User: A phenylalanine sits in a loop of my target, the DUF4367 domain-containing protein from Paenibacillus, at the site facing a nanobody. How do substitutions in the nanobody affect predicted binding?

Target: MKKYILLILLVFAASGNTCSASPQVTEKILHETQVKFKPIYLEVPKTWKVVTKTYKTQYIISYFSSDDDFILGLVEQNSDNKKIDSSKSPTASTYTLNSITYHYYPYVGEAKGGALYWIDDGVYFDMDSHKLTKDEMINLAQTI

Starting nanobody: EVQLVESGGGLVQAGGSLRLSCVASGIDLDFFYNAWYRQPPGNERDWVATIVDEYTSYADSVKGRFTVSRDNAKNTLYLQMNSLEPEDTATYYCWDKVNKIWGQGTLVTVSS

Modelled complex:
């Protein structure tokens, strides 16, 4: 039973007059729904590839290296009543800059990074990476 | 209600192969952001492989030996494991990022 209509929309992010500075963005709509804001993109190298999918009430934005390696994922949705409480996780840490608190949950084993959560301007962000370090993830998060 | 069910685990000799399956049930959801993790006895879950659309990423210890794939018509995620080593012994879990759901796991035991 299929409830989803897959629409592939090609959208190129416009960043002013910056010629070829922004990566190519491919958008796909996997579920008929509305998100109350436009997708928000990290500032990444222009050689990276970006795929954005709209699913229910969220954007799922995937970033790939020029060699087609998956680098990180970013989920965006309205914050509504969401709260982030990392105080119950013994390995979690927080980092606050410009009135935004980032909550970081490290992965273990071979992964370098973890999951990073924050709320900014009514948007809830969920970033994860097995390839980037915590500092690299936080630096990218600050470009939004 | 969404469930992920892993299968295909078992006992295998070192150097052998297994293919794990993860079937989504109770949903009309194409897999498009999924991962395999494994939990060795007495340890935490450790990342194995990720698949996002046609793109993949692997932990260094499994590169060249393991392949993640999926069949959307069957709502099934696969992990093909070749050249198995005793260090690959673990319970293997599939993960769906979109719904934030884990499967129940399937045990793989690699004997020397």
């Amino acid at each position: 039973m299929k409830k989803y209509i897959l629409l592939i929309l090609l959208v190129f992010a416009a960043s002013g007059n910056t010629c070829s500075a922004s990566p190519q963005v491919t958008e796909k709509i996997l579920h008929e729904t509305q998100v109350k804001f436009k997708p928000i993109y990290l500032e990444v190298p222009k050689t990276w590839k970006v795929v954005t999918k709209t699913y229910k009430t969220q954007y799922i934005i995937s970033y790939f290296s020029s060699d087609d390696d998956f680098i990180l994922g970013l989920v965006e949705q309205n914050s509504d009543n969401k709260k982030i409480d990392s105080s119950k996780s013994p390995t979690a840490s927080t980092y606050t800059l410009n009135s935004i608190t980032y909550h970081y949950y490290p992965y273990v084993g071979e992964a370098k990074g973890g999951a990073l959560y924050w709320i900014d301007d009514g948007v809830y962000f969920d970033m994860d990476s097995h390839k980037l370090t915590k500092d690299e993830m936080i630096n990218l998060a600050q470009t939004i | 209600e969404v469930q992920l069910v892993e299968s295909g685990g078992g006992l295998v000799q070192a150097g052998g192969s297994l293919r794990l399956s993860c079937v989504a049930s109770g949903i009309d959801l194409d897999f498009f952001y999924n991962a395999w993790y494994r939990q060795p006895p007495g340890n935490e879950r450790d990342w194995v492989a990720t698949i996002v659309d046609e793109y993949t990423s692997y932990a260094d210890s499994v590169k060249g030996r393991f392949t993640v794939s999926r069949d959307n018509a069957k709502n099934t995620l696969y992990l093909q494991m070749n050249s198995l080593e005793p260090e690959d012994t673990a319970t293997y879990y599939c993960w769906d990022k979109v719904n934030k759901i884990w499967g129940q796991g399937t045990l793989v035991t690699v004997s020397s």

Advisor: That residue is the target's F70. All structures and binding effects here come from computation, not laboratory measurement. Numbering runs sequentially along each chain, without an antibody scheme.

User: What does S to G at position 57 do?

Advisor: This CDR2 serine only grazes target F70 and K131. Predicted affinity falls. Glycine still brushes F70 but not K131, and may make the loop too flexible.

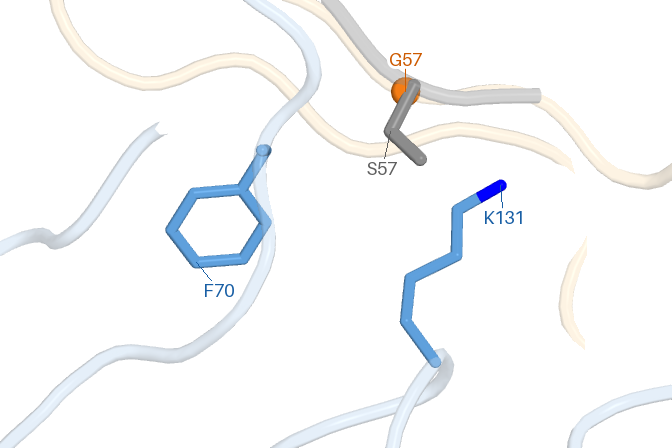
S to G at position 57 near target F70 and K131, with the old side chain gray, the new orange and target residues blue. Each close-up shows one of several predicted models, with close polar atoms joined by dashes; a bond that most other predictions lack is treated as absent in the text.

User: And Y to L at position 33?

Advisor: This CDR1 tyrosine rests against target F70 and G73 and hydrogen-bonds to D128. The variant is predicted to bind far worse. Leucine makes no lasting contact and the nanobody shifts, probably for want of the ring and hydroxyl.

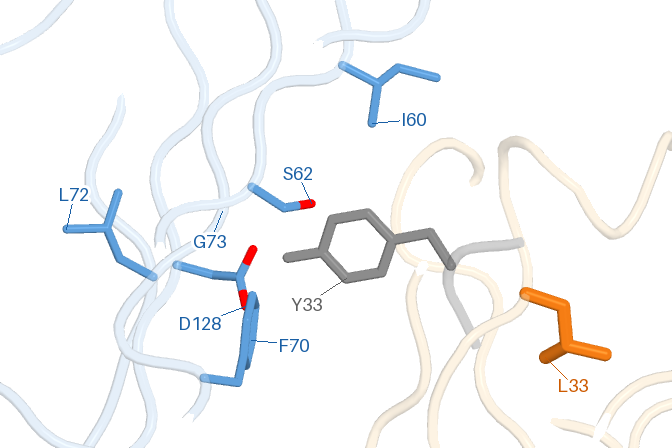
Y to L at position 33, with target F70, G73 and D128.

User: What about Y to F at position 33 with V to F at position 52?

Advisor: Binder Y33 makes those same contacts, while V52 in CDR2 lies against target F64 and F70. Predicted affinity is lower. Binder F33 keeps the packing but loses the hydrogen bond, F52 meets target I60 and S62 instead, and the pose moves. Either substitution could be responsible.

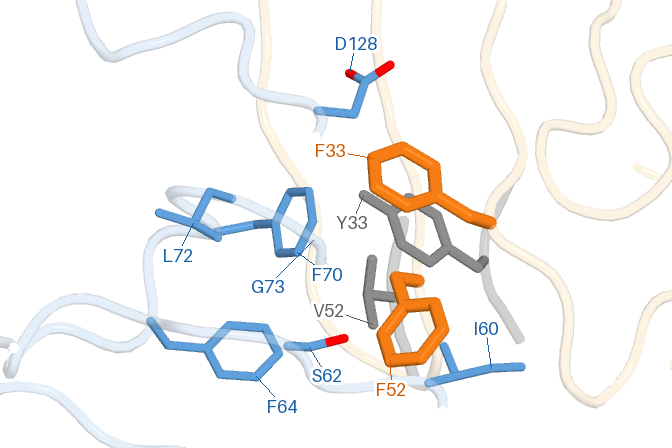
Y to F at position 33 and V to F at position 52, with target I60, S62, F64, F70 and D128.

User: K to V at position 100?

Advisor: This CDR3 lysine forms a salt bridge with target D126. The substitution is predicted to diminish binding. Valine has no stable contact, so the lost charge pair is the likely cause.

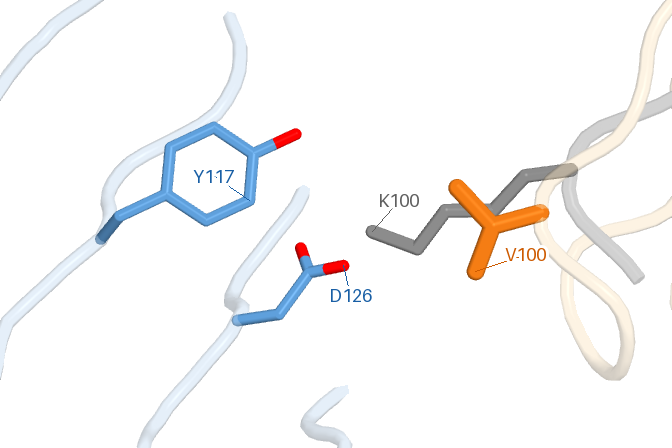
K to V at position 100, with target Y117 and D126.

User: How about L to I at position 29 with Y to F at position 55?

Advisor: Binder L29 in CDR1 has no consistent target contact, and binder Y55 in CDR2 leans on target F64 and D68. Predicted affinity is about the same. Isoleucine also stays clear and phenylalanine keeps the tyrosine's contacts, suggesting that this hydroxyl matters little.

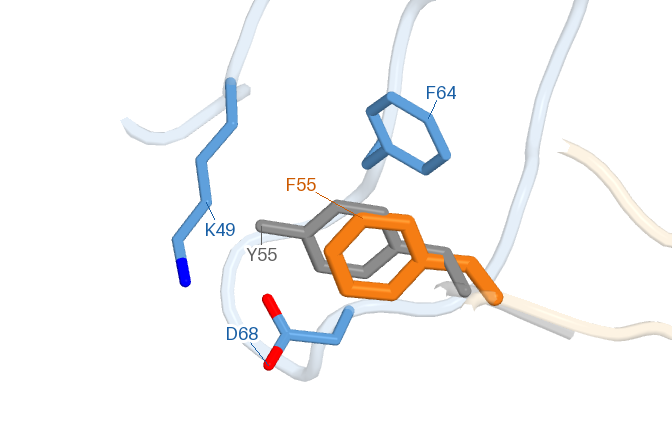
Y to F at position 55, with target F64 and D68.

User: And L to M at position 29?

Advisor: The leucine again starts without a firm contact. Predicted binding is essentially unchanged. Methionine doesn't engage the target either, which may explain why.

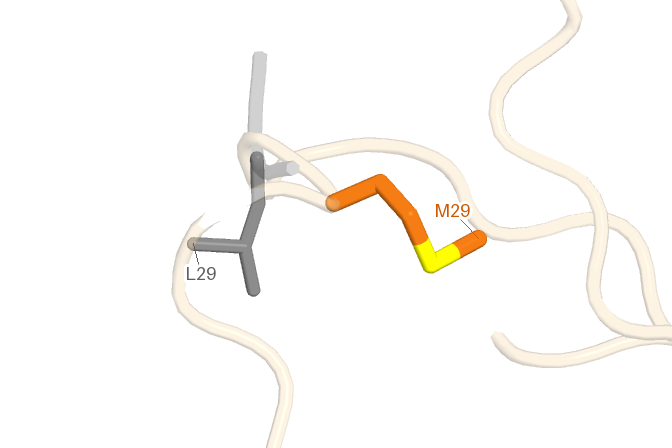
L to M at position 29, with the old binder overlaid on the new pose and no target residue near enough to draw.

User: What happens with Y to K at position 33?

Advisor: The tyrosine touches target F70, G73 and D128. Predicted affinity falls sharply. Lysine reaches F70 but forms no salt bridge with D128, and binder D60 and S61 lose their hydrogen bonds to target E110. A flexible, charged chain seems a poor replacement for the ring.

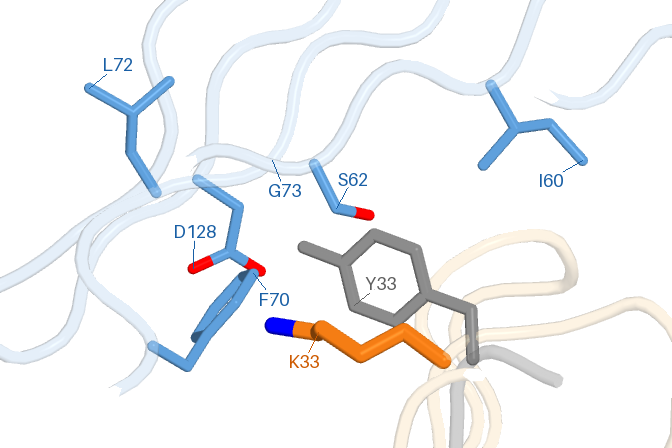
Y to K at position 33, with target F70, G73 and D128.

User: Y to G at position 55?

Advisor: This binder tyrosine sits against target F64 and D68. The substitution is predicted to boost binding and joins the best design so far. Glycine only skims F64, D68 and F70, but binder D46, W47 and S57 gain packing with target G109, A111 and K131, respectively. Its backbone freedom may let the nanobody settle more closely.

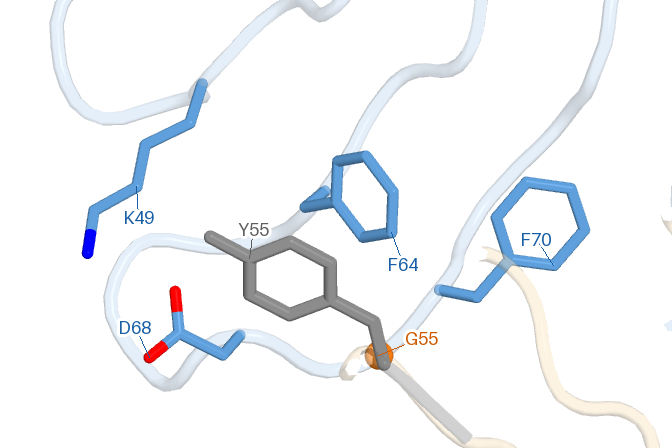
Y to G at position 55, with target F64, D68 and F70.

User: T to L at position 56?

Advisor: This CDR2 threonine's backbone hydrogen-bonds to the backbone of target F70. Predicted affinity holds roughly level. Leucine preserves the bond, which plausibly depends little on the side chain.

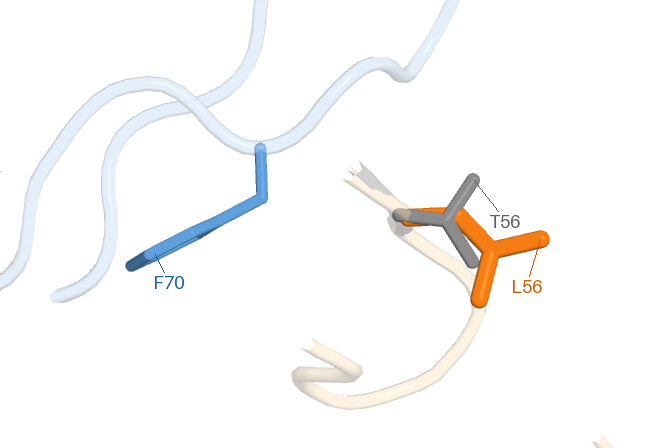
T to L at position 56, with target F70.

User: What of F to L at position 31 with E to D at position 54?

Advisor: Binder F31 in CDR1 contacts target L30, and E54 in CDR2 just brushes target D68. The variant is predicted to bind about as well. Leucine touches target L30 and Y55, while aspartate stays clear, so these similar replacements appear tolerated together.

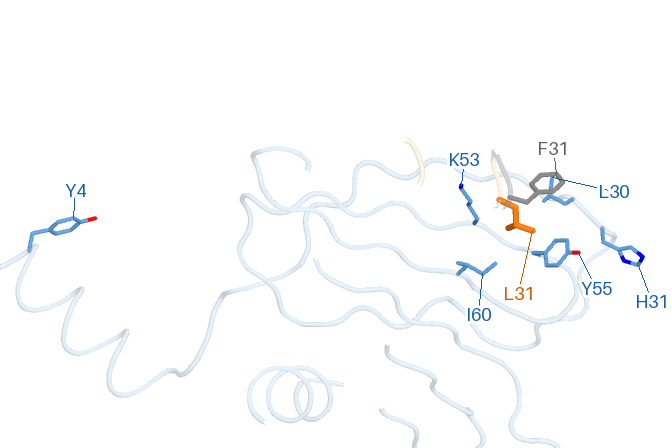
F to L at position 31, with target L30 and Y55.

User: And Y to A at position 58 with N to D at position 99?

Advisor: Binder Y58 in CDR2 now lightly touches target K131, as N99 in CDR3 does target Y55. Predicted affinity is lower. Alanine still grazes K131, aspartate makes no lasting contact, and framework D46 and W47 lose contacts with the target's G109–A111 stretch. The effect may be indirect and can't be assigned to either substitution.

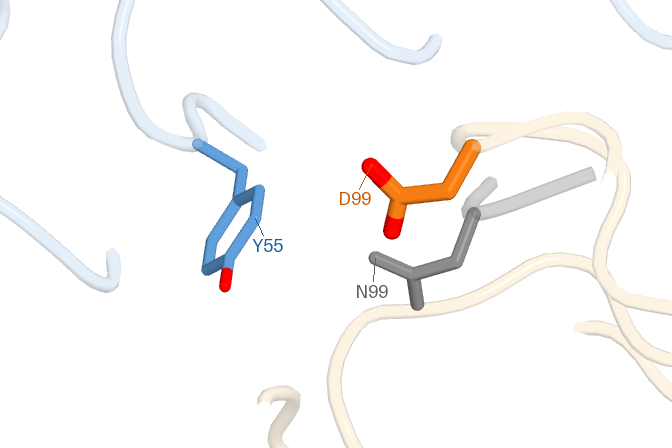
N to D at position 99, with target Y55.

User: T to F at position 50?

Advisor: This CDR2 threonine nestles against target F70. The variant is predicted to bind much worse. Phenylalanine meets target Y107 instead, and binder Y33 loses its hydrogen bond to target D128. The ring is probably too bulky here.

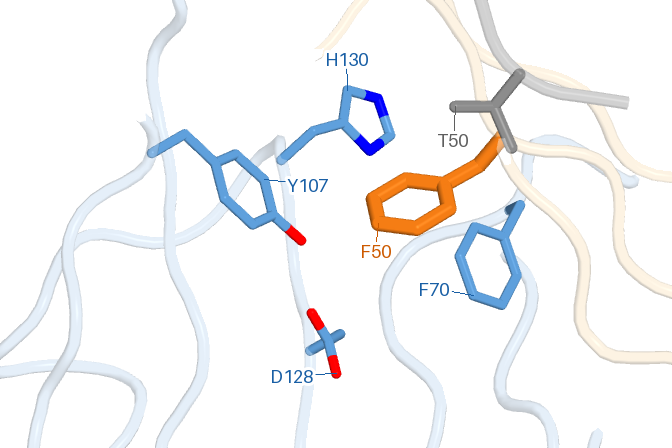
T to F at position 50, with target F70, Y107 and D128.

User: G to V at position 55?

Advisor: The glycine makes only glancing contact with target F64, D68 and F70. Predicted affinity falls steeply. Valine presses on F64, the pose shifts, and binder D46 lets go of target G109 and E110. Size alone can't explain this, since tyrosine and phenylalanine were accommodated. Valine's branching beside the backbone may strain the loop.

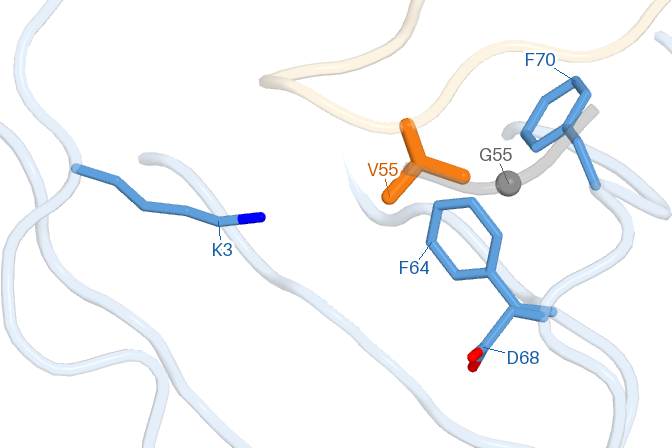
G to V at position 55, with target F64, D68 and F70.

User: What about K to R at position 97 with V to I at position 98?

Advisor: In CDR3, K97 forms a salt bridge with target D126 and lies against D128, while V98 touches target Y55 and I60. Predicted affinity rises, and both substitutions are carried forward. Arginine bridges to both aspartates in this variant, and isoleucine keeps valine's partners. A broader charged group or fuller hydrophobic packing could help, but neither substitution is tested alone.

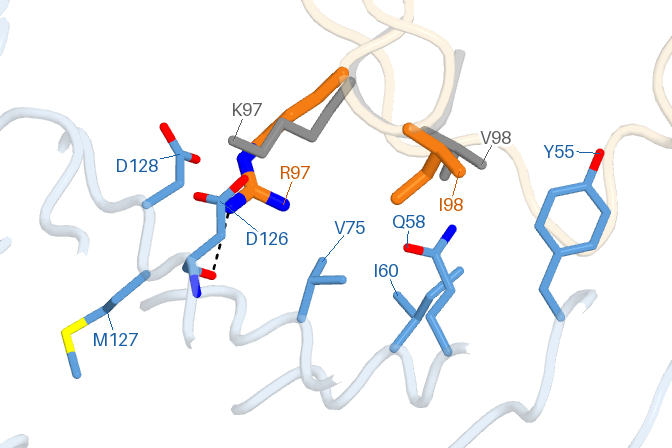
K to R at position 97 and V to I at position 98, with target Y55, I60, D126 and D128.

User: L to T at position 29?

Advisor: The leucine still has no regular target partner. The variant is predicted to bind better and becomes the best design so far. Threonine lies against target Y55, and binder D28 gains a hydrogen bond to that tyrosine and a salt bridge with target K56. Unlike isoleucine or methionine, this small polar residue may let CDR1 reposition.

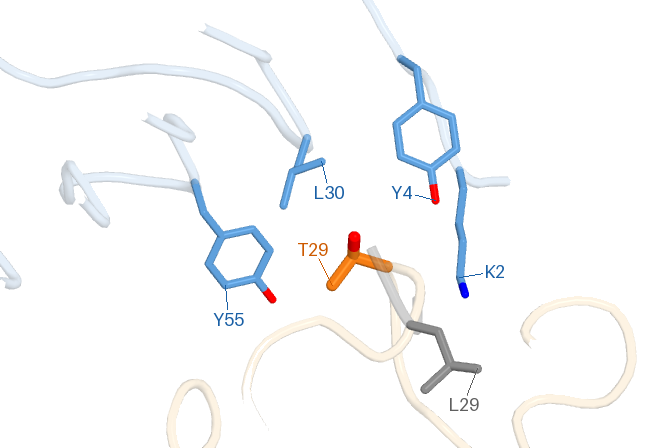
L to T at position 29, with the old binder overlaid on the new pose, beside target L30 and Y55.

User: Which design is best overall?

Advisor: It carries L to T at position 29, Y to G at position 55, K to R at position 97 and V to I at position 98. Its predicted affinity is far higher than the starting nanobody's, and its interface is confidently modelled.

Final nanobody: EVQLVESGGGLVQAGGSLRLSCVASGIDTDFFYNAWYRQPPGNERDWVATIVDEGTSYADSVKGRFTVSRDNAKNTLYLQMNSLEPEDTATYYCWDRINKIWGQGTLVTVSS

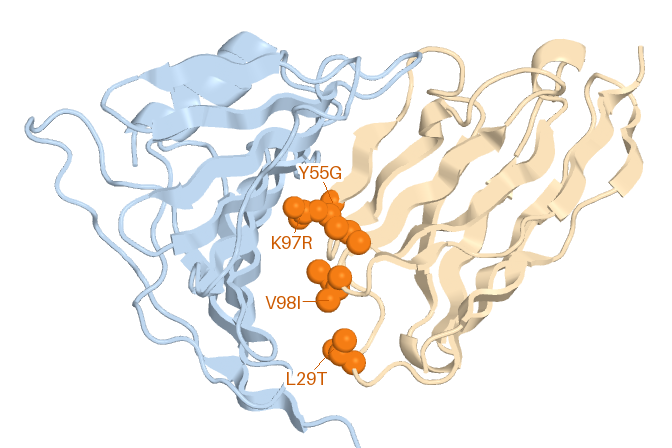
The final complex, with the target pale blue, the binder pale orange and side chains that differ from the start as orange spheres.

User: So what does this target want from a binder?

Advisor: Around target F70, the predictions favor tyrosine at binder position 33, which also hydrogen-bonds to target D128, with compact side chains at 50 and 52 and glycine at 55. They favor positive charges at binder 97 and 100 facing target D126 and D128. Beside target Y55, they favor a hydrophobic residue at 98 and threonine at 29. The favored designs also keep framework contacts with target V108–A111 and H130.

They disfavor leucine or lysine at binder 33, a bulky ring at 50, valine at 55, glycine at 57 and losing the charge at 100.